Designing a minibinder against a DUF1857 family protein

The target was a DUF1857 family protein from Pseudomonadota.

Target sequence: MALKEVFQHSIALSDIDPELTGVTRKQVWDALKTAYLNRHEYLDFFLDSKPLKSETVGEKEKIDLEIKLSGQNGGQTIVEHHELDPEKSITTTIDATAAGAESQLRIVLEEASEGYALSFTYSQNLDETQPEPSPEEKEYRQFLYRAWAWKDGEVCKAIAAQLDKDTSVASVQ

Starting binder: DEYLIKVTKRGGRYTYKVIRVDDDGNETVIFRKDNLTYEEVEERLKEVFPSAFVSFFDDDDDEDVTFVFPVFPEDN

Predicted complex (target, then binder):
């Protein structure tokens, strides 16, 4: 059983904020890490997140985040497994459940013609024995890709906002 | 285009719909599942918002709930 890529797209930060100039790879990486690990601050569907475990293996950082949700039965939690390769990538895995297959999001920080871009690669461990999806299920999957791309745009907006704060503070000092 | 997710709770069972709204306001149901359990609705919503859960369904009343999904800048 292996994860298979189901959707990939890229967002150039210059498309989000054309005024972002002169930022370094490290500045973008720090903003990405902050924005992505704190999605509860700007995505309305997250109630809270907290680190369960953080360790460094070689140059990579592994972070398990507990995402707290409210709901029936007194609320639920989901655990995300993040592997951070500094200034390069974040790989997030959500384990398989009884109702859902293992899934992965890989975010790669890339150079672009004007600054930096982020590529987002979604992979799922799909059951190959399932029959071909109905046309209705295929259309629903296209809706999912649009929704995922929208959410990734919100992360990029948060990155741009963090970069504005970081560069403004630096210039004052 | 804009998308809506409408969830209807009736007698402990759920109907899950995804609706596309064009620029003229015409609605088209592009996806519908009836008679879902709470857990089945939760899994569908988690597909849309990974690592998230919508707490609105914690109430014990029958009701209709609509989530409005924002218009994406790139729809090509």
């Amino acid at each position: 059983m292996a994860l298979k890529e189901v959707f990939q797209h890229s967002i150039a930060l210059s498309d989000i904020d054309p005024e972002l100039t002169g930022v370094t790879r490290k500045q973008v990486w720090d903003a990405l890490k902050t924005a992505y690990l704190n999605r509860h601050e700007y995505l309305d569907f997250f109630l809270d997140s907290k680190p369960l475990k953080s360790e460094t293996v070689g140059e990579k950082e592994k972070i398990d985040l507990e995402i707290k949700l409210s709901g029936q039965n007194g609320g639920q939690t989901i655990v995300e497994h993040h592997e951070l390769d500094p200034e390069k990538s974040i790989t997030t895995t959500i384990d398989a459940t009884a109702a859902g297959a293992e899934s992965q999001l890989r975010i790669v920080l890339e150079e672009a013609s004007e600054g930096y871009a982020l590529s987002f690669t979604y992979s799922q461990n799909l059951d190959e024995t399932q029959p071909e999806p109905s046309p209705e299920e295929k259309e629903y999957r296209q809706f999912l890709y649009r929704a995922w791309a929208w959410k990734d745009g919100e992360v990029c907006k948060a990155i741009a906002a963090q970069l504005d704060k970081d560069t403004s503070v630096a210039s004052v000092q | 285009d804009e998308y809506l997710i409408k969830v209807t709770k009736r007698g402990g069972r759920y109907t899950y719909k995804v609706i596309r709204v064009d620029d003229d306001g015409n609605e088209t149901v592009i996806f519908r599942k009836d008679n879902l359990t709470y857990e089945e609705v939760e899994e569908r919503l988690k597909e849309v918002f990974p690592s998230a859960f919508v707490s609105f369904f914690d109430d014990d009343d029958d009701e209709d709930v609509t989530f409005v999904f924002p218009v994406f800048p790139e729809d090509n």

Every structure and binding outcome described here came from computation, not from experiment.

1. E43N, in the binder's helix, was predicted to leave binding essentially unchanged. E43 had rested against target A99, whereas the shorter asparagine found no lasting partner, suggesting that this contact mattered little. The starting design remained the parent, the best design so far and the basis of the next mutant.

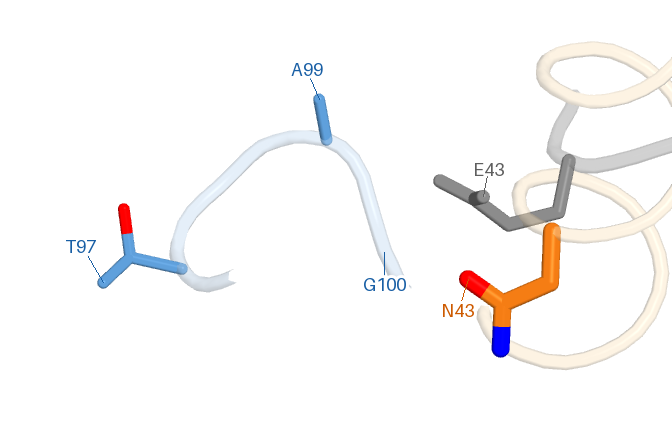
E43N near target T97, A99 and G100, with the old side chain in gray, the new one in orange and target residues in blue. These views use one predicted model apiece and draw its polar contacts as dashes; the text counts only contacts that most of the models share.

2. The loop replacement D75W made no appreciable difference to predicted binding and was not kept. The aspartate had only grazed target R146, while tryptophan lay against target I11, I16, G153 and K157. Binder F69 lost contact with target W150, which may have offset the added packing.

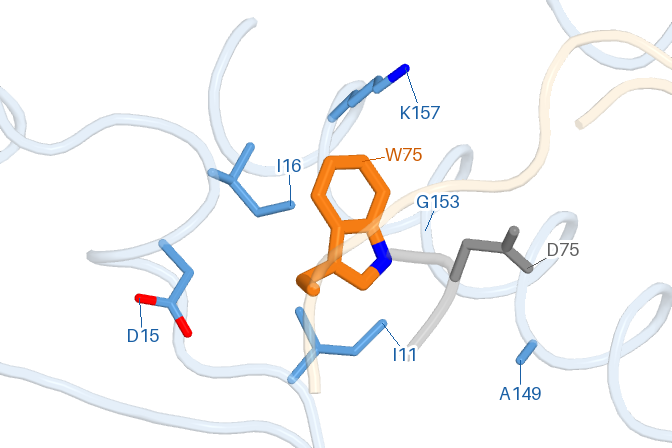
D75W with target I11, I16, G153 and K157, the old binder superimposed on the new pose.

3. Predicted binding held steady with F57H, also in a loop, so the parent stayed. A backbone hydrogen bond to target Q72 gave way to packing against target N73. Binder F53 reached target Q76, but binder R20 and F69 parted from target E139 and W150, respectively, in an apparently even trade.

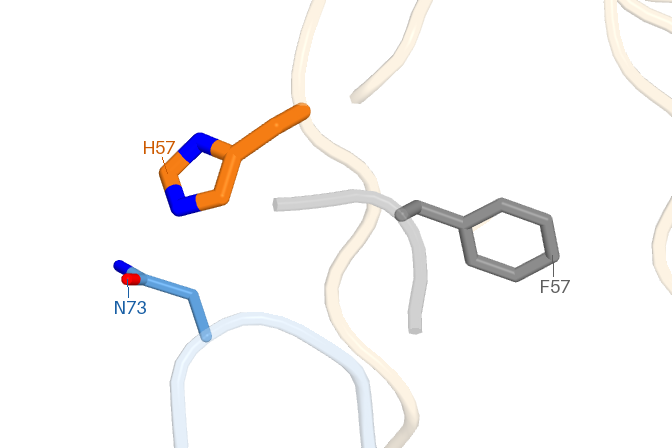
F57H beside target N73, the old binder superimposed on the new pose.

4. Together, F31M in strand 3 and V54M in a loop were predicted to diminish binding sharply, and both were dropped. F31 had packed against target E136, E137 and Y140, while V54 only brushed target F45 and S70. The mutant could not be placed reliably on the target, and the two effects could not be separated.

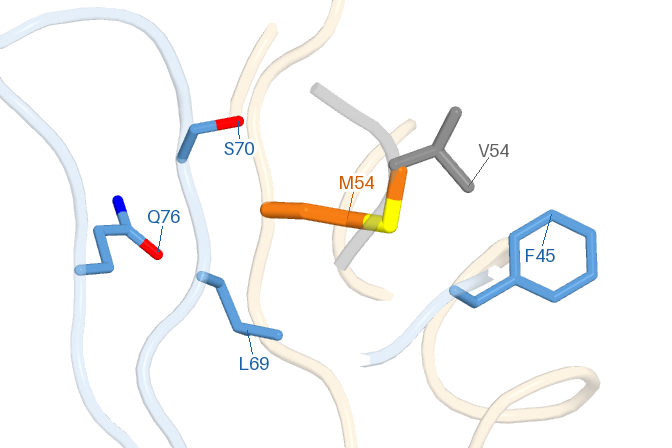
V54M with target F45, L69, S70 and Q76, the mutant overlaid on the parent's pose.

5. Combining Y16E in strand 2 with S51I in a loop greatly diminished predicted binding, and the parent was retained. Y16 had packed against and hydrogen-bonded to target Y140; S51 had touched target F46 and hydrogen-bonded to target E80. No trustworthy pose emerged. Losing either the aromatic side chain or the serine hydroxyl could have been responsible.

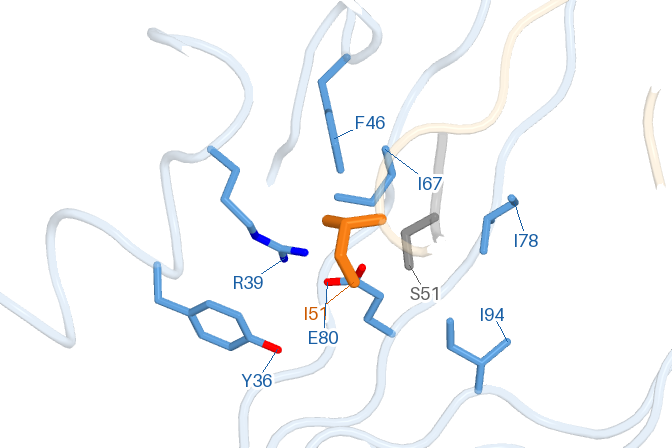
S51I with target F46, I67, E80 and nearby residues, the mutant overlaid on the parent's pose.

6. The loop mutant F72K was predicted to bind about as well as the parent and was set aside. Lysine gave up the ring's packing against target R146, A147 and W150, while binder S51 gained a hydrogen bond to target R39. The ring therefore seemed dispensable.

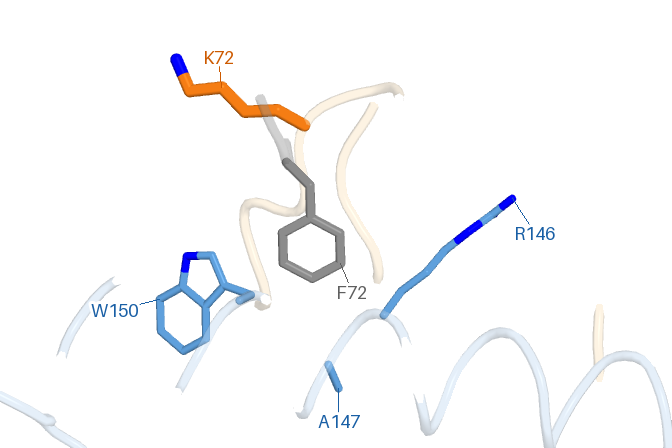
F72K with target R146, A147 and W150.

7. Y3D in strand 1, paired with P70V in strand 4, left predicted binding level, and neither was kept. Y3 had packed against target F143 and R146; aspartate still touched F143 and formed a salt bridge with R146. Valine lost the proline's contact with target W150, and binder F69 left target F143, A147 and W150. A gain and a loss may have cancelled.

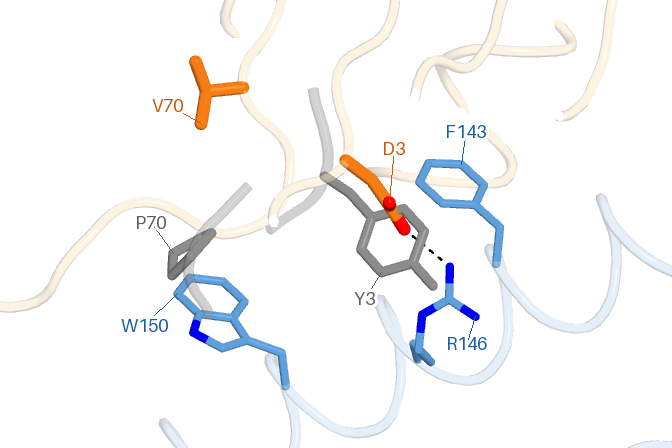
Y3D and P70V with target F143, R146 and W150.

8. F31G, in strand 3, was predicted to diminish binding severely and was discarded. Glycine removed the ring that had covered target E136, E137 and Y140, and the complex could no longer be modelled with confidence. Both the lost packing and a more flexible strand were plausible causes.

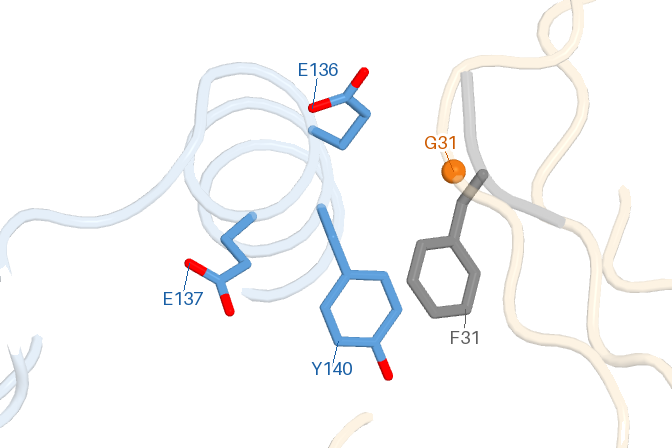
F31G with target E136, E137 and Y140.

9. With the loop replacement F49L, predicted binding scarcely moved, and the parent stood. Leucine packed against target F45 as phenylalanine had, so a smaller hydrophobic group appeared sufficient in this pose. Among other adjustments, binder A52 exchanged target F45 for target L69.

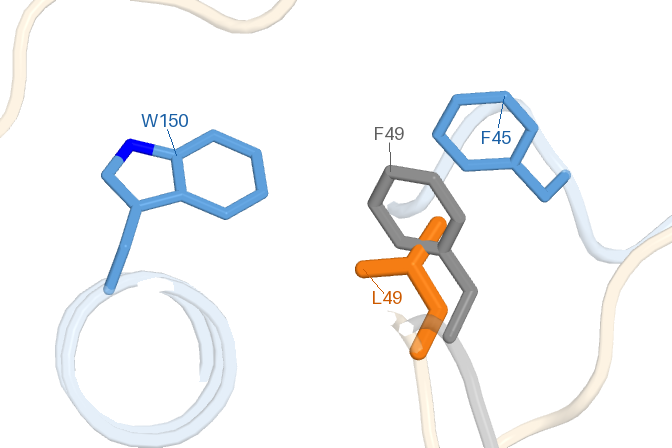
F49L with target F45 and W150.

10. Y3E, in strand 1, was predicted to boost binding greatly, and this mutant became the parent. Glutamate preserved the tyrosine's packing against target F143 and turned the contact with target R146 into a salt bridge. That charge pairing probably outweighed the costs: binder R20 and I30 lost their contacts with target E139, and R20 now lay near the likewise positive R146. Aspartate had formed the same bridge in mutant 7 without benefit, perhaps because of its shorter reach or the accompanying P70V.

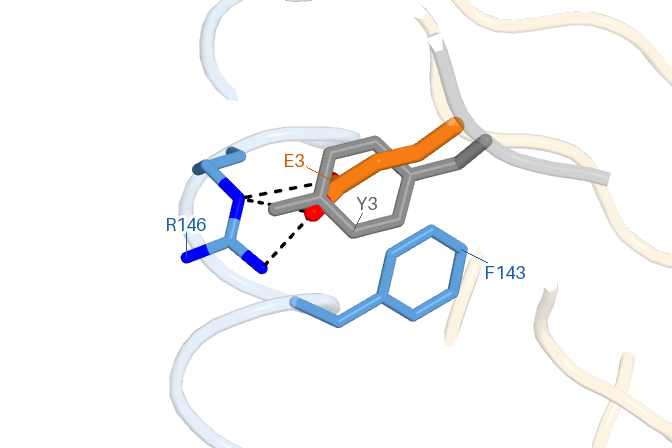
Y3E with target F143 and R146.

11. I5M in strand 1 and Y16L in strand 2 jointly diminished predicted binding and were not carried forward. Methionine kept the isoleucine's contact with target F143 and added target Y140. Leucine, however, hardly reached Y140 and could not supply the tyrosine's hydrogen bond. That loss seemed the likelier cause, although neither replacement was tested alone.

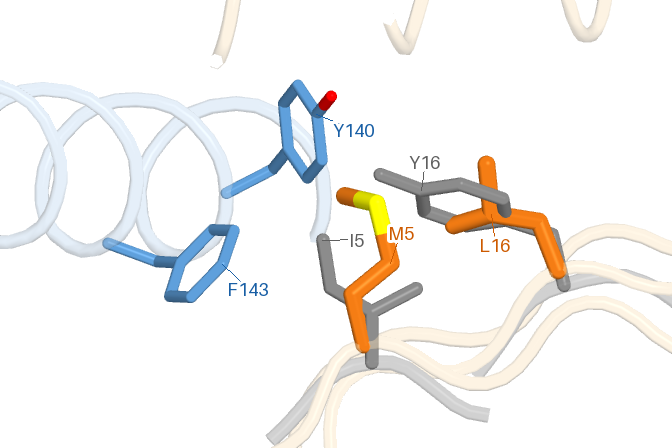
I5M and Y16L with target Y140 and F143.

12. E43N in the helix, together with P73K in a loop, was predicted to boost binding strongly, and both entered the parent. Neither position had held a steady target contact in the previous parent, and afterwards N43 merely grazed target A99. Elsewhere, binder F49 gained packing against target F46 and W148, and binder S51 against target I67. The pair made the binder less negative and may have altered how it settled, but direct contacts did not explain the gain. E43N had been neutral in the starting design, and P73K was never tried alone.

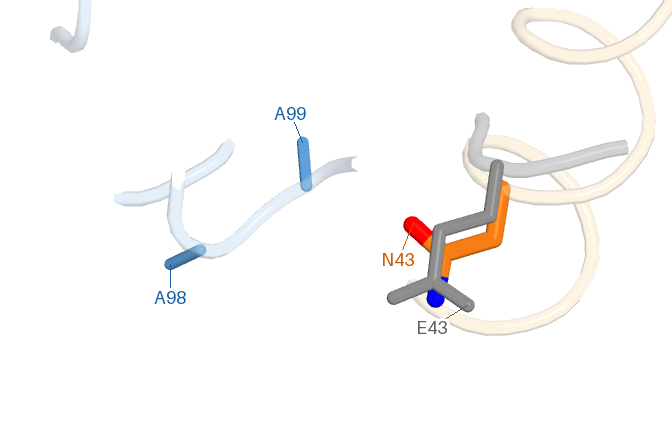
E43N with target A98 and A99.

13. The loop replacement F56Y markedly diminished predicted binding and was rejected. Phenylalanine had no persistent target partner, and tyrosine only skimmed target S70 and G71. Meanwhile, binder F49 lost target F46 and W148, and binder P50 lost target I94. Accommodating the extra hydroxyl may have disturbed this nearby packing.

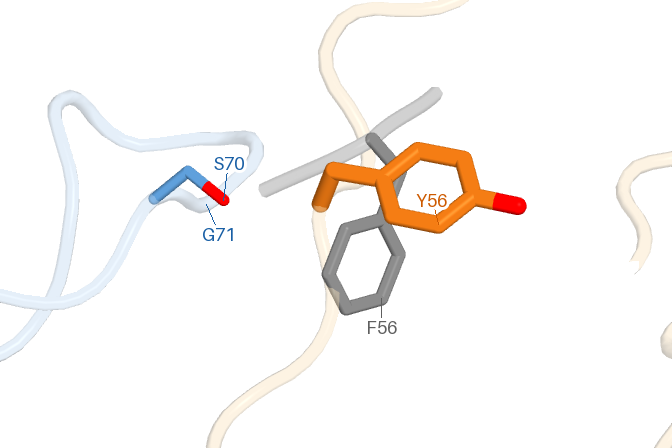
F56Y with target S70 and G71.

14. A52P, in the loop after the helix, was predicted to diminish binding steeply, leaving the parent in place. Alanine had nestled against target F45 and F46; proline met target I78 instead. The binder shifted, and its F49 came away from target F46, A147 and W148. Proline restricts the backbone and lacks an amide hydrogen, which probably did not suit this loop's shape.

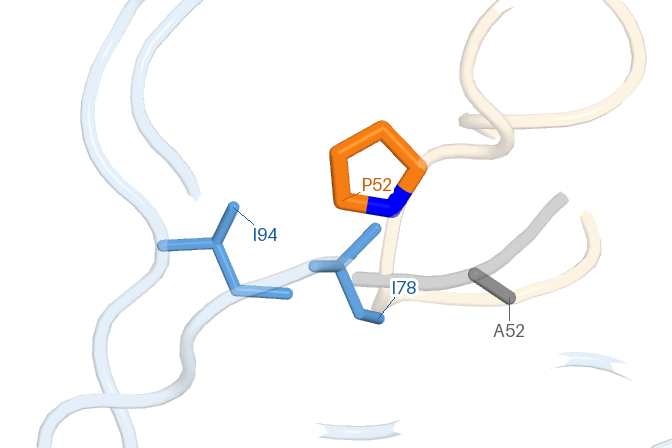
A52P with target I78 and I94, the old binder superimposed on the new pose.

15. The helix replacement Y38F diminished predicted binding and was not kept. Tyrosine had packed against target Q72, whereas phenylalanine made only a glancing contact with target N73. Binder F49 also lost target W148. The hydroxyl may have helped position the ring against this polar target loop.

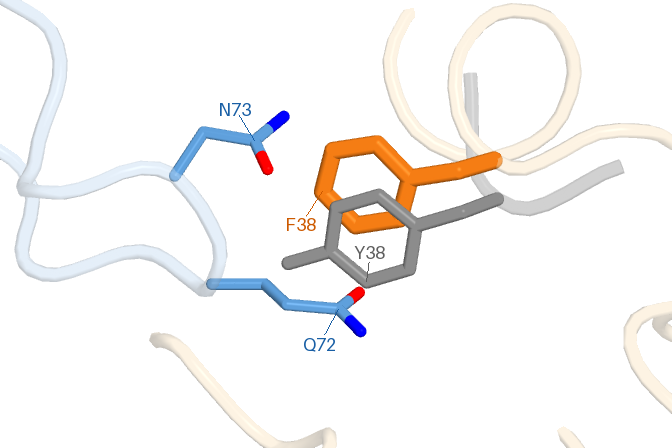
Y38F with target Q72 and N73.

16. E3Y, restoring the original residue in strand 1, was predicted to diminish binding greatly, so glutamate stayed. Tyrosine packed against target F143 and R146 and hydrogen-bonded to the latter, but the salt bridge was gone. The pose moved, and binder F49 lost target F46 and A147. This reversal supported the inference that a negative charge served better here than aromatic bulk.

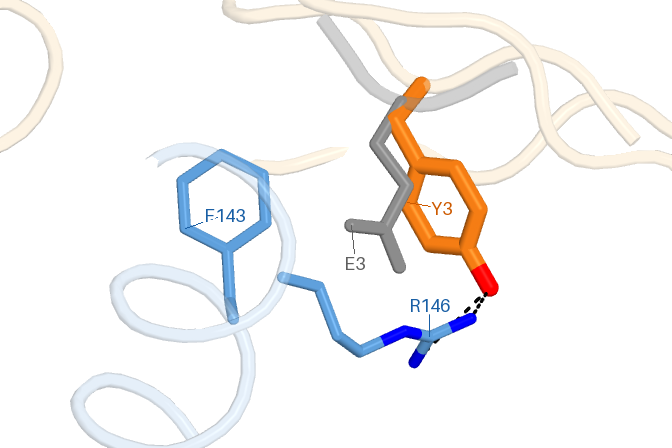
E3Y with target F143 and R146.

17. A mutant carrying A52P in the loop and V65D in strand 4 showed heavily diminished predicted binding and was discarded. Position 65 had no stable target contact before or after. Proline again traded target F45 and F46 for I78, and the pose shifted. Binder V48 lost its backbone hydrogen bond to target W148, and binder F49 lost target F46 and A147. Given mutant 14, proline alone could have accounted for the decline.

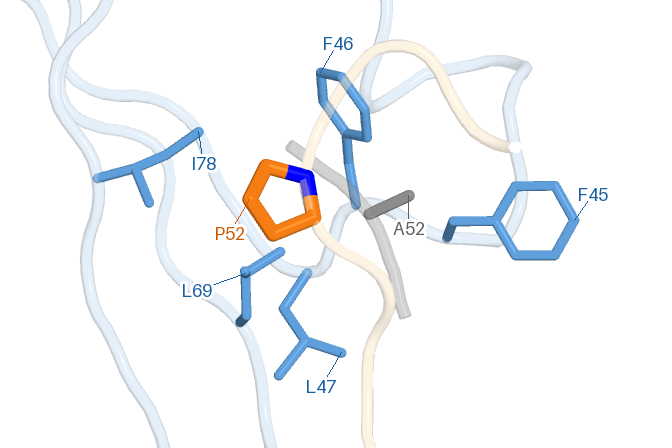
A52P with target F45, F46, L47, L69 and I78.

The best design overall was mutant 12, which carried Y3E, E43N and P73K. Its interface was modelled with confidence, and it was predicted to bind far better than the starting design.

Final binder: DEELIKVTKRGGRYTYKVIRVDDDGNETVIFRKDNLTYEEVENRLKEVFPSAFVSFFDDDDDEDVTFVFPVFKEDN

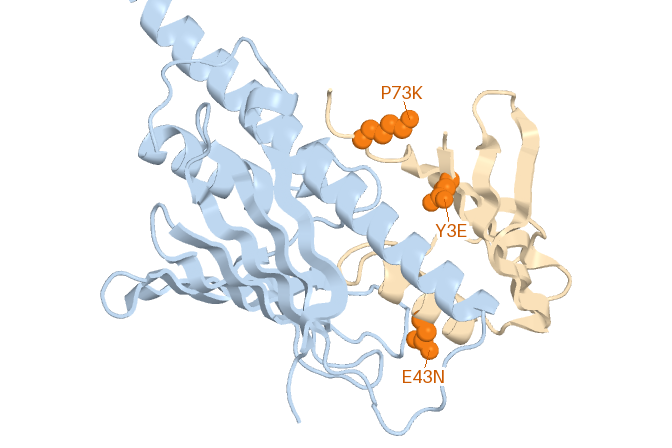
The whole final complex, with the target in pale blue, the binder in pale orange and side chains that differ from the start as orange spheres.

Against this target, the predictions favored hydrophobic packing bordered by complementary charges. On the binder's strands, they preferred glutamate at position 3, paired with target R146, and aromatic residues at positions 16 and 31, against target Y140. The evidence for Y16 came only from double mutants. In the final model, binder I5 and V18 covered target F143, while binder K33 and R44 formed salt bridges with target E137.

The loop after the binder's helix carried another major part of the modelled interface. Its F49 sat among target F45, F46, A147, W148, W150 and K151, suggesting a place for a large hydrophobic side chain; leucine was tolerated, but was tried only before this broader packing appeared. Binder S51 offered a hydrogen bond to target E80, and the small A52 fitted against target F45 and F46. The predictions also favored tyrosine at binder position 38, phenylalanine at 56, and N43 with K73 as a pair.

They disfavored glycine at binder position 31, proline at 52, and tyrosine at 3 or 56. Every mutant of the final design lost some F49 packing along with predicted binding strength, whereas adding a ring at position 75 or removing one at 72 had changed little. Keeping the F49 loop seated thus appeared more valuable than adding contacts near the binder's tail.